# Mutating an antibody Fv against a DUF2845 protein

The target was a DUF2845 domain-containing protein from Pseudolysobacter antarcticus, possibly just one domain of it.

Target sequence: MFTLSSAALADSIRIGNHLIATGDSAGHVIDLVGKPDRKSHAAKKKGETSGERWEYNRDHKTIVVTIRDGLVTTINQHAN

Starting Fv, heavy chain (HC) and light chain (LC): VH: QVQLQETGGGLVQPGASMKLSCKASGFSLTDYNIYWVRQRPGQGLEWVAWISKLTGATDYNDKVKGRATITRDTSSNTAYLQMSSLTSEDTAVYYCARRRSTDVYWGQGTTVTVSS VL: DIVLTQTPLTLPVSPGQRATISCRASQSLLEYGYNDLQWYQQKPGQPPKLLVYWATKLQSGVPARFSGSGSGTDFTLTIHPVEPEDFATYFCQQDDYNRYTFGGGTKLEIK

Co-folded model of the target and the binder:
Amino acid sequence: MFTLSSAALADSIRIGNHLIATGDSAGHVIDLVGKPDRKSHAAKKKGETSGERWEYNRDHKTIVVTIRDGLVTTINQHAN
Amino acid sequence: QVQLQETGGGLVQPGASMKLSCKASGFSLTDYNIYWVRQRPGQGLEWVAWISKLTGATDYNDKVKGRATITRDTSSNTAYLQMSSLTSEDTAVYYCARRRSTDVYWGQGTTVTVSS
Amino acid sequence: DIVLTQTPLTLPVSPGQRATISCRASQSLLEYGYNDLQWYQQKPGQPPKLLVYWATKLQSGVPARFSGSGSGTDFTLTIHPVEPEDFATYFCQQDDYNRYTFGGGTKLEIK
């Protein structure tokens, strides 16, 4: 049985030796840490553009980066 | 010493069901997305199903949707593929695999033969 | 789903020569500056082995005689020089929101 752990919203996060922050371009994220392990569509709120959720799997955690208009808008971390 | 070992293959009759197992060793399956890919005799590769590490969300090839279920059991570190209403089109070697970024590892496969 | 069309189906070459295998996608695979296209090698009785990821990047441990190129819809795997151990079947593979498809394969055969 798998359940999601609590998420922690952040303005930035370190993945290995690389820092990813809100406002970074999607291309910069790819250049530093590679393509995501899973992409899904981000929930759209009124006034927001269409977005993507990028999941980066790591041991004991998953980092979720939301991309809108080619830019990082949110960063969440989920512990296993 | 990463390993994925598929079991549960064999001869089955048309219309029957099967359940394949994918036992993981040397890593925790809770750290990876897991997927199943099959290969019909003398033919190419066909993705069957996958399950998300984070949410447990699943997706299936349209050819198996409605009769296939991918699951995982963290206590045994094992993933499963169940399929029902088997036909000769389901005869294949079934591989499980893990993916995380460019870290891709495939098991050795288990053969399912559907014949009368 | 995105269709990947590989040519040729069978490619006879002699060891020491160049092999060129093509993969065409039914729509562009370019996303944010990278192409989500992989190349796999498969020998009889074995699972596929990843050779190239994101169209051009060589997987760790893969010999430098393998290279990938292309962008958008047209991609190429090149083997130069071909070694005896390279006779195998090669597949391209793409990922569209985790829905994977594979090319039909190209069998590299000794000429």

The site covered a charged stretch from target K35 to H41, a neighbouring patch around A26, I30, W54 and I67, and a loop region running from N57 to T62. Numbering is sequential along each chain, not an antibody scheme, and residues marked HC or LC belong to the binder. All structures and effects reported here were computed, not measured. Each trial was compared with the template, the best design up to that point.

## The light-chain loops

Trial 1 combined Y to T at LC position 34 with D to G at LC position 95, and computed binding went down sharply. In CDR-L1, LC Y34 had rested against target I30 and K35, while LC D95 in CDR-L3 had formed a salt bridge with that lysine. The variant had no reliable pose. Losing either the ring or the charge could have been responsible.

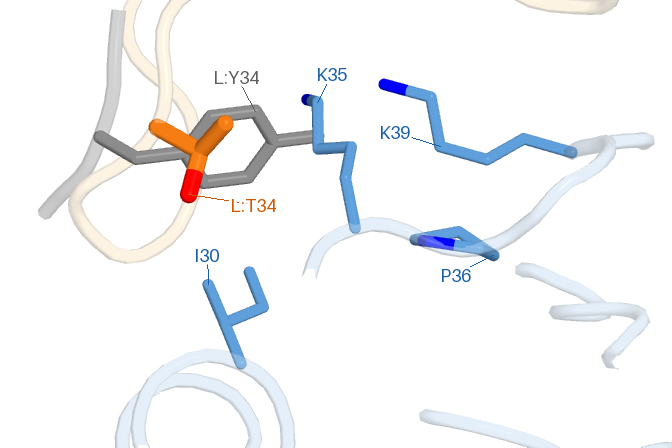
Y to T at LC position 34 beside target I30, K35, P36 and K39, with the old side chain gray, the new one orange and target residues blue. Throughout, dashed lines are the polar contacts of just the one model drawn; the discussion ignores those that don't recur across predictions.

Trial 2, Y to I at LC position 32 plus Y to V at LC position 97, ranked far lower. LC Y32 had lain against target A26, W54 and I67. LC Y97 had covered target K39, S40 and H41 and hydrogen-bonded to E52. No dependable complex emerged, perhaps because short branched side chains could not replace the reach of the rings.

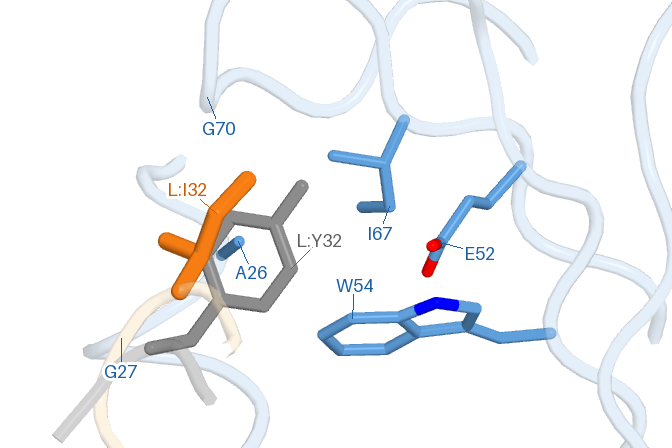
Y to I at LC position 32, with target A26, G27, E52, W54, I67 and G70.

In trial 3, Y to W at LC position 97 alone was predicted to be very harmful. The binder could not be placed with confidence. Tryptophan is aromatic but bulkier and lacks the hydroxyl, suggesting that tyrosine's shape or its bond to target E52 mattered.

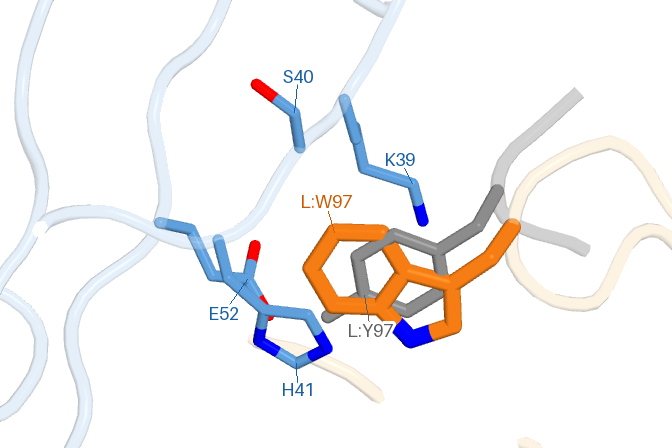
Y to W at LC position 97, with target K39, S40, H41 and E52.

Trial 4 paired Y to V at LC position 32 with N to W at LC position 98, and the modelled interaction got much weaker. LC N98 had hydrogen-bonded to the backbone of target D37 and K39 and leaned on R38, a role well suited to a small amide. The pose became uncertain, and that change could not be separated from the loss of the LC Y32 ring.

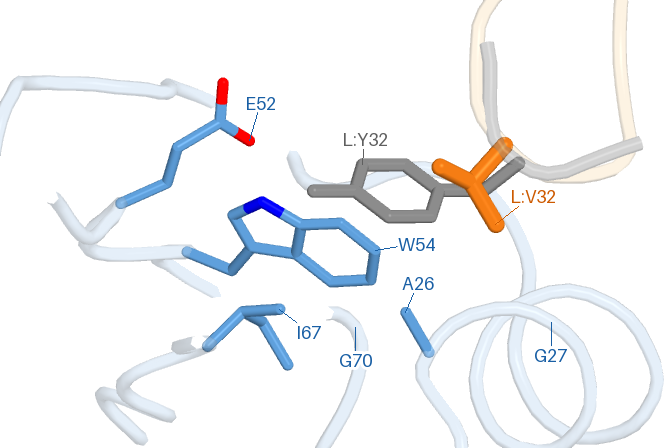
Y to V at LC position 32, laid onto the earlier pose, with target A26, G27, E52, W54, I67 and G70.

## The heavy chain, from target D37 to N80

Trial 5 changed N to I at HC position 33, in CDR-H1, and was predicted to boost binding. The asparagine had hydrogen-bonded to target N57 and the backbone of D37, whereas isoleucine simply packed against D37. Nearby, HC R99 gained contact with target K35 and a hydrogen bond to the P36 backbone, and HC L54 reached target N80. HC D31 lost its bond to target N80 but also moved away from the like-charged D59. Nonpolar packing and this resettling apparently outweighed the lost bonds. The mutation entered the template.

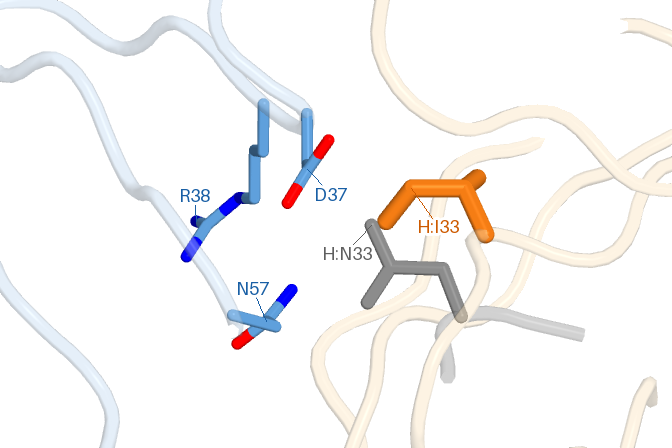
N to I at HC position 33, with target D37, R38 and N57.

With K to F at HC position 53 and R to E at HC position 100, trial 6 ranked higher. In CDR-H2, HC K53 had touched target N57 and hydrogen-bonded to N80. In CDR-H3, HC R100 had lain against target D37 and R58, close to the latter's positive charge.

Neither new residue kept a stable contact with the target. HC I33 moved from target D37 to R38, HC T30 met target H60, and HC L54 met target N57, while HC S101 lost its hydrogen bonds to the target. Relief of charge repulsion was a plausible explanation, but neither mutation was tested alone. Both were carried forward.

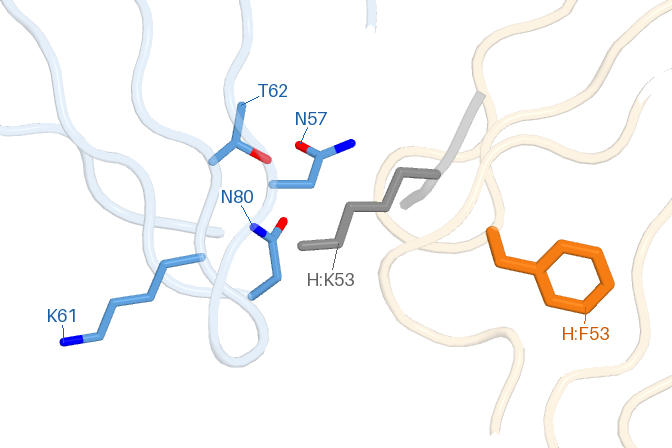
K to F at HC position 53, with target N57, K61, T62 and N80.

Trial 7 changed L to R at HC position 54, and computed binding went down steeply. Leucine had nestled among target N57, H60, K61, T62 and N80. Arginine hydrogen-bonded to T62 and N80 but packed only against T62, and HC T30 and HC D31 lost their hold on the target's D59–H60 loop. The new polar bonds seemed a poor exchange for broad packing.

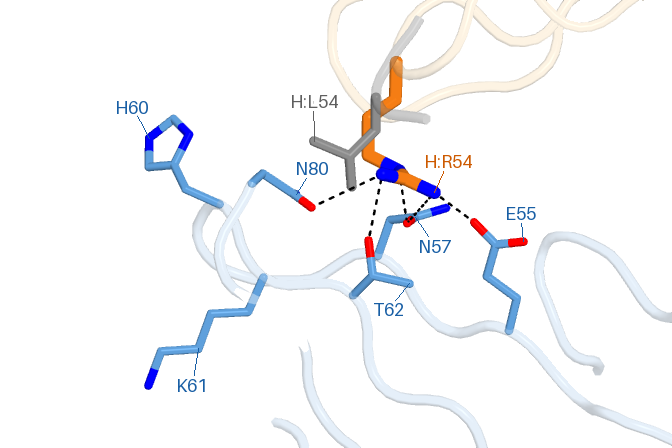
L to R at HC position 54, with target E55, N57, H60, K61, T62 and N80.

## The light chain along target K35 to H41

In trial 8, D to G at LC position 36 was predicted to diminish binding greatly. This CDR-L1 aspartate had both touched target K35 and formed a salt bridge with it. Glycine can do neither through a side chain, and no reliable pose remained, suggesting that LC D95 was not enough to hold the lysine.

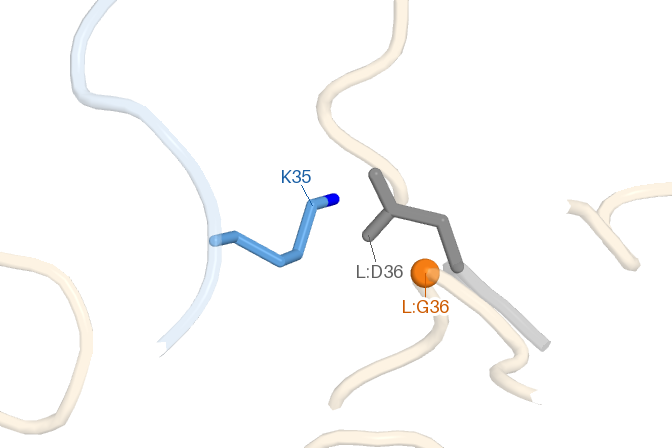
D to G at LC position 36, with target K35.

Trial 9 brought together D to E at LC position 36 and Y to D at LC position 97, and ranked much lower. Glutamate preserved the packing and salt bridge with target K35. LC D97 touched target K39 and bonded to its backbone, but no longer reached S40, H41 or E52. LC N98 also lost contact with target R38. The contacts pointed toward position 97, although the longer acid at 36 may have contributed.

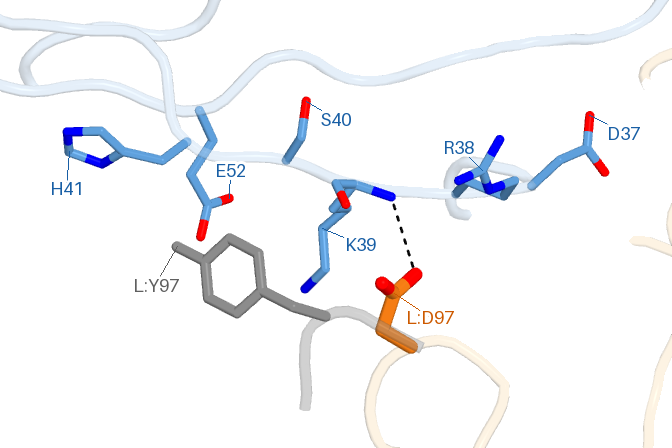
Y to D at LC position 97, with target D37, R38, K39, S40, H41 and E52.

D to L at LC position 95 and Y to N at LC position 97, in trial 10, were together predicted to be highly harmful. Leucine removed a charge partner of target K35, and asparagine lacked the ring that had spanned target K39 to H41 and reached E52. With no trustworthy pose, their shares remained unknown.

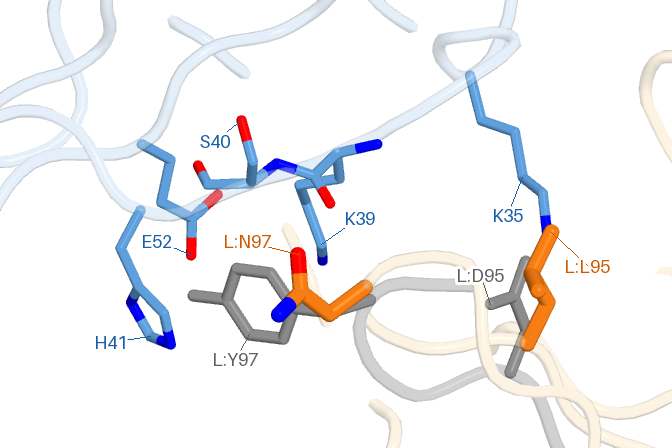
Y to N at LC position 97 and D to L at LC position 95, laid onto the earlier pose, with target K35, K39, S40, H41 and E52.

In trial 11, E to D at LC position 31 accompanied Y to W at LC position 97, and the modelled interaction got far weaker. The shorter acid kept the salt bridge to target K39. Tryptophan still packed against target K39, S40, H41 and E52, but the hydrogen bond to E52 was gone. Together with trial 3, this suggested that aromatic packing alone was insufficient here.

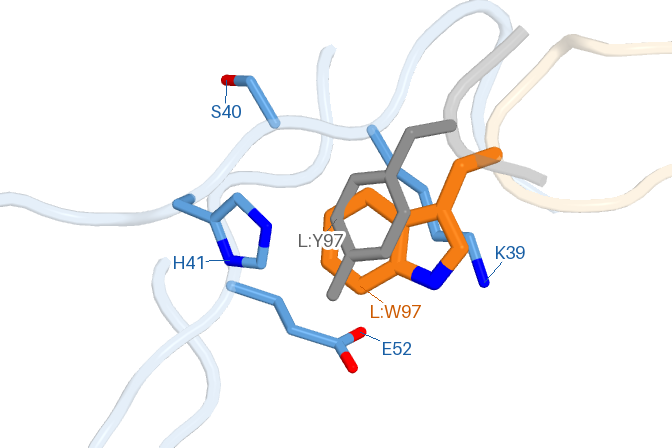
Y to W at LC position 97, with target K39, S40, H41 and E52.

## CDR-L1, between target I67 and K35

Trial 12, Y to F at LC position 32, ranked far lower. The tyrosine had sat against target A26, W54, I67 and G70, and removing only its hydroxyl left the pose unresolved. No hydrogen bond to the target had been seen for that group, so the contacts did not explain the drop.

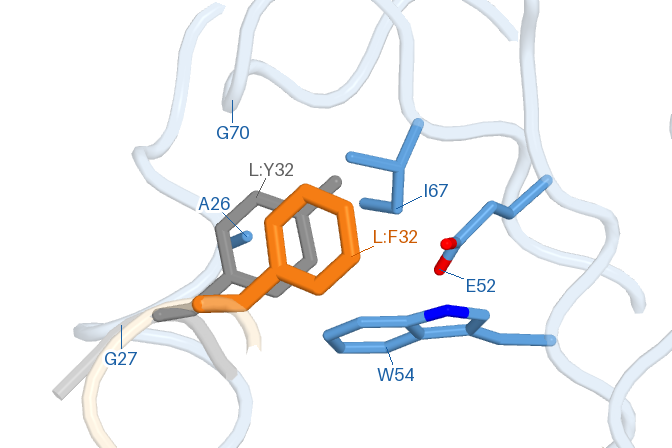
Y to F at LC position 32, laid onto the earlier pose, with target A26, G27, E52, W54, I67 and G70.

Computed binding went down heavily in trial 13, with Y to N at LC position 32. Asparagine hydrogen-bonded to target E52 and the backbone of D69 and G70, and still touched I67. However, it left target A26 and W54 behind, and neighbouring LC E31 lost its salt bridge to target K39. A small polar residue apparently could not stand in for tyrosine.

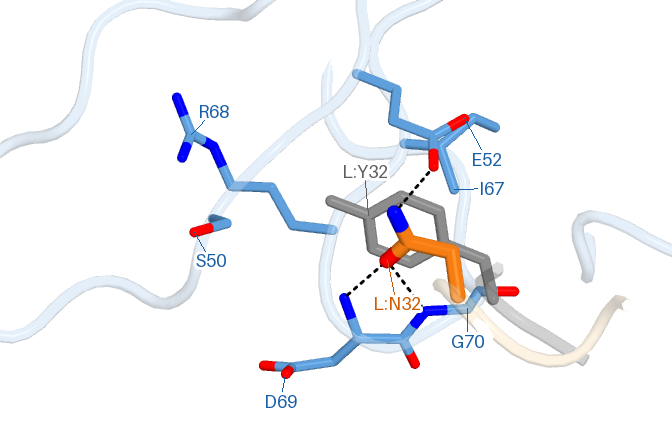
Y to N at LC position 32, with the old binder laid onto the new pose, beside target S50, E52, I67, R68, D69 and G70.

Trial 14 changed D to Y at LC position 36 and was predicted to diminish binding severely. The salt bridge to target K35 was no longer possible, and no convincing complex formed. As both glycine and tyrosine had fared poorly, the missing negative charge was a likelier cause than size.

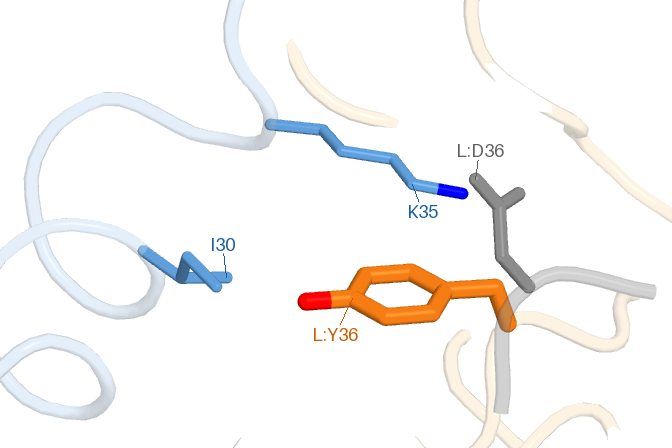
D to Y at LC position 36, with target I30 and K35.

For trial 15, Y to R at LC position 32, the modelled interaction got much weaker. The variant lacked a credible pose. A flexible, charged side chain probably suited the largely nonpolar patch of target A26, W54 and I67 poorly, though trial 12 had shown that a nonpolar ring was not sufficient either.

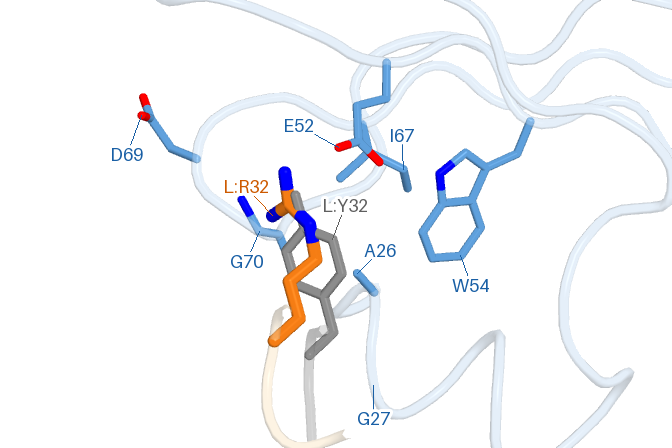
Y to R at LC position 32, laid onto the earlier pose, with target A26, G27, E52, W54, I67, D69 and G70.

## The heavy chain beside target D37 and R38

Trial 16 combined Y to R at HC position 35 with A to W at HC position 57, and ranked far lower. The original residues had only grazed target D37 and R38, respectively. Arginine gained a hydrogen bond to the D37 backbone, while tryptophan still made little contact. The pose shifted: HC R99 lost its own bond to that backbone, LC Y32 left target A26 and W54, and LC E31 came near the like-charged target E52. Changes at marginal positions seemed to have displaced better contacts.

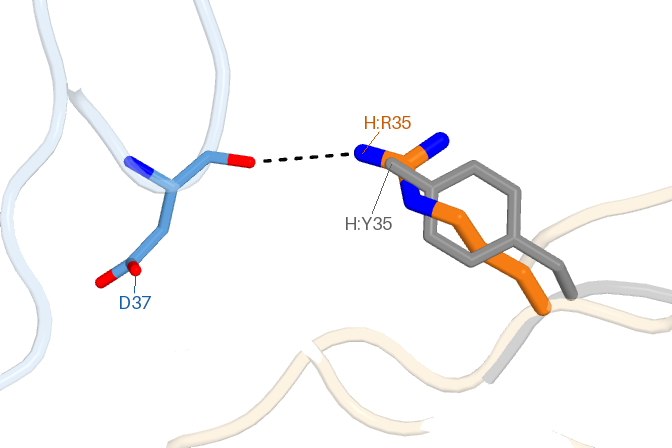
Y to R at HC position 35, with target D37.

In trial 17, R to Y at HC position 99 with Y to D at LC position 97 was predicted to be very harmful. Despite their like charges, HC R99 had packed against target K35, and it had hydrogen-bonded to the backbone of P36 and D37. The variant had no dependable pose. Because the LC Y97 ring was removed too, the arginine's own importance stayed open.

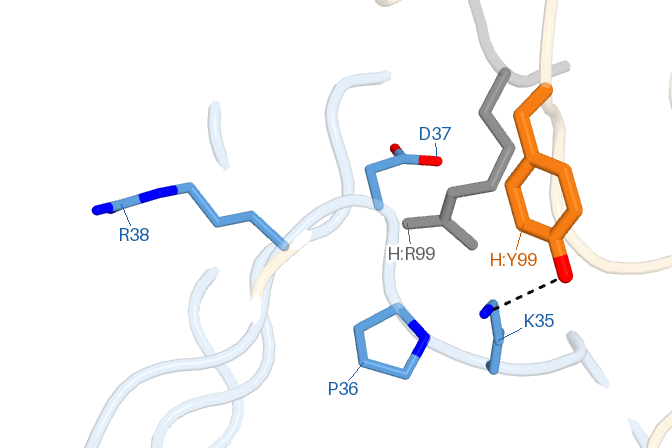
R to Y at HC position 99, with target K35, P36, D37 and R38.

## The whole interface

The best design came from trial 6 and carried N to I at HC position 33, K to F at HC position 53 and R to E at HC position 100. It ranked far higher than the start, and its predicted interface was moderately confident.

Final sequence: VH: QVQLQETGGGLVQPGASMKLSCKASGFSLTDYIIYWVRQRPGQGLEWVAWISFLTGATDYNDKVKGRATITRDTSSNTAYLQMSSLTSEDTAVYYCARRESTDVYWGQGTTVTVSS VL: DIVLTQTPLTLPVSPGQRATISCRASQSLLEYGYNDLQWYQQKPGQPPKLLVYWATKLQSGVPARFSGSGSGTDFTLTIHPVEPEDFATYFCQQDDYNRYTFGGGTKLEIK

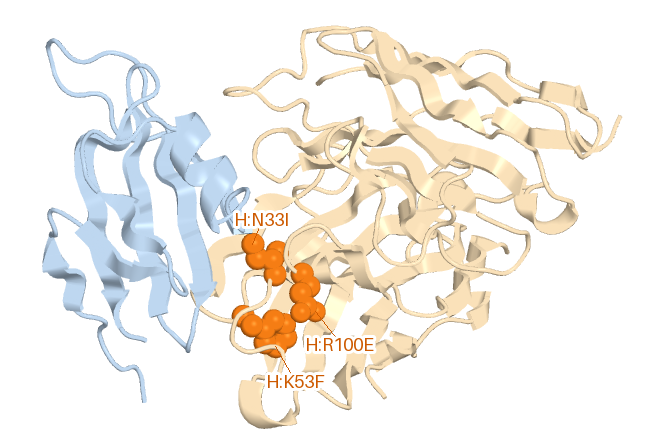
The final complex, with the target pale blue, the binder pale orange and side chains that differ from the start as orange spheres.

The predictions favored keeping the light-chain contacts intact. The clearest preferences were for tyrosine at LC 32 against target A26, W54 and I67, tyrosine at LC 97 along target K39 to H41 and bonded to E52, and an acid at LC 36 facing target K35. LC E31, LC Y34, LC D95, LC N98 and HC R99 supplied further charge pairing, packing and backbone bonds, but were changed only in combinations.

On the heavy chain, the predictions favored nonpolar packing, with isoleucine at HC 33 by target R38 and leucine at HC 54 by the target's N57–T62 region. They also favored replacing the positive residues at HC 53 and HC 100 as a pair. They argued against arginine at HC 54, removing the charge at LC 36, and swapping LC Y32 or LC Y97 even for another aromatic. New hydrogen bonds gained at the expense of broad packing were repeatedly disfavored.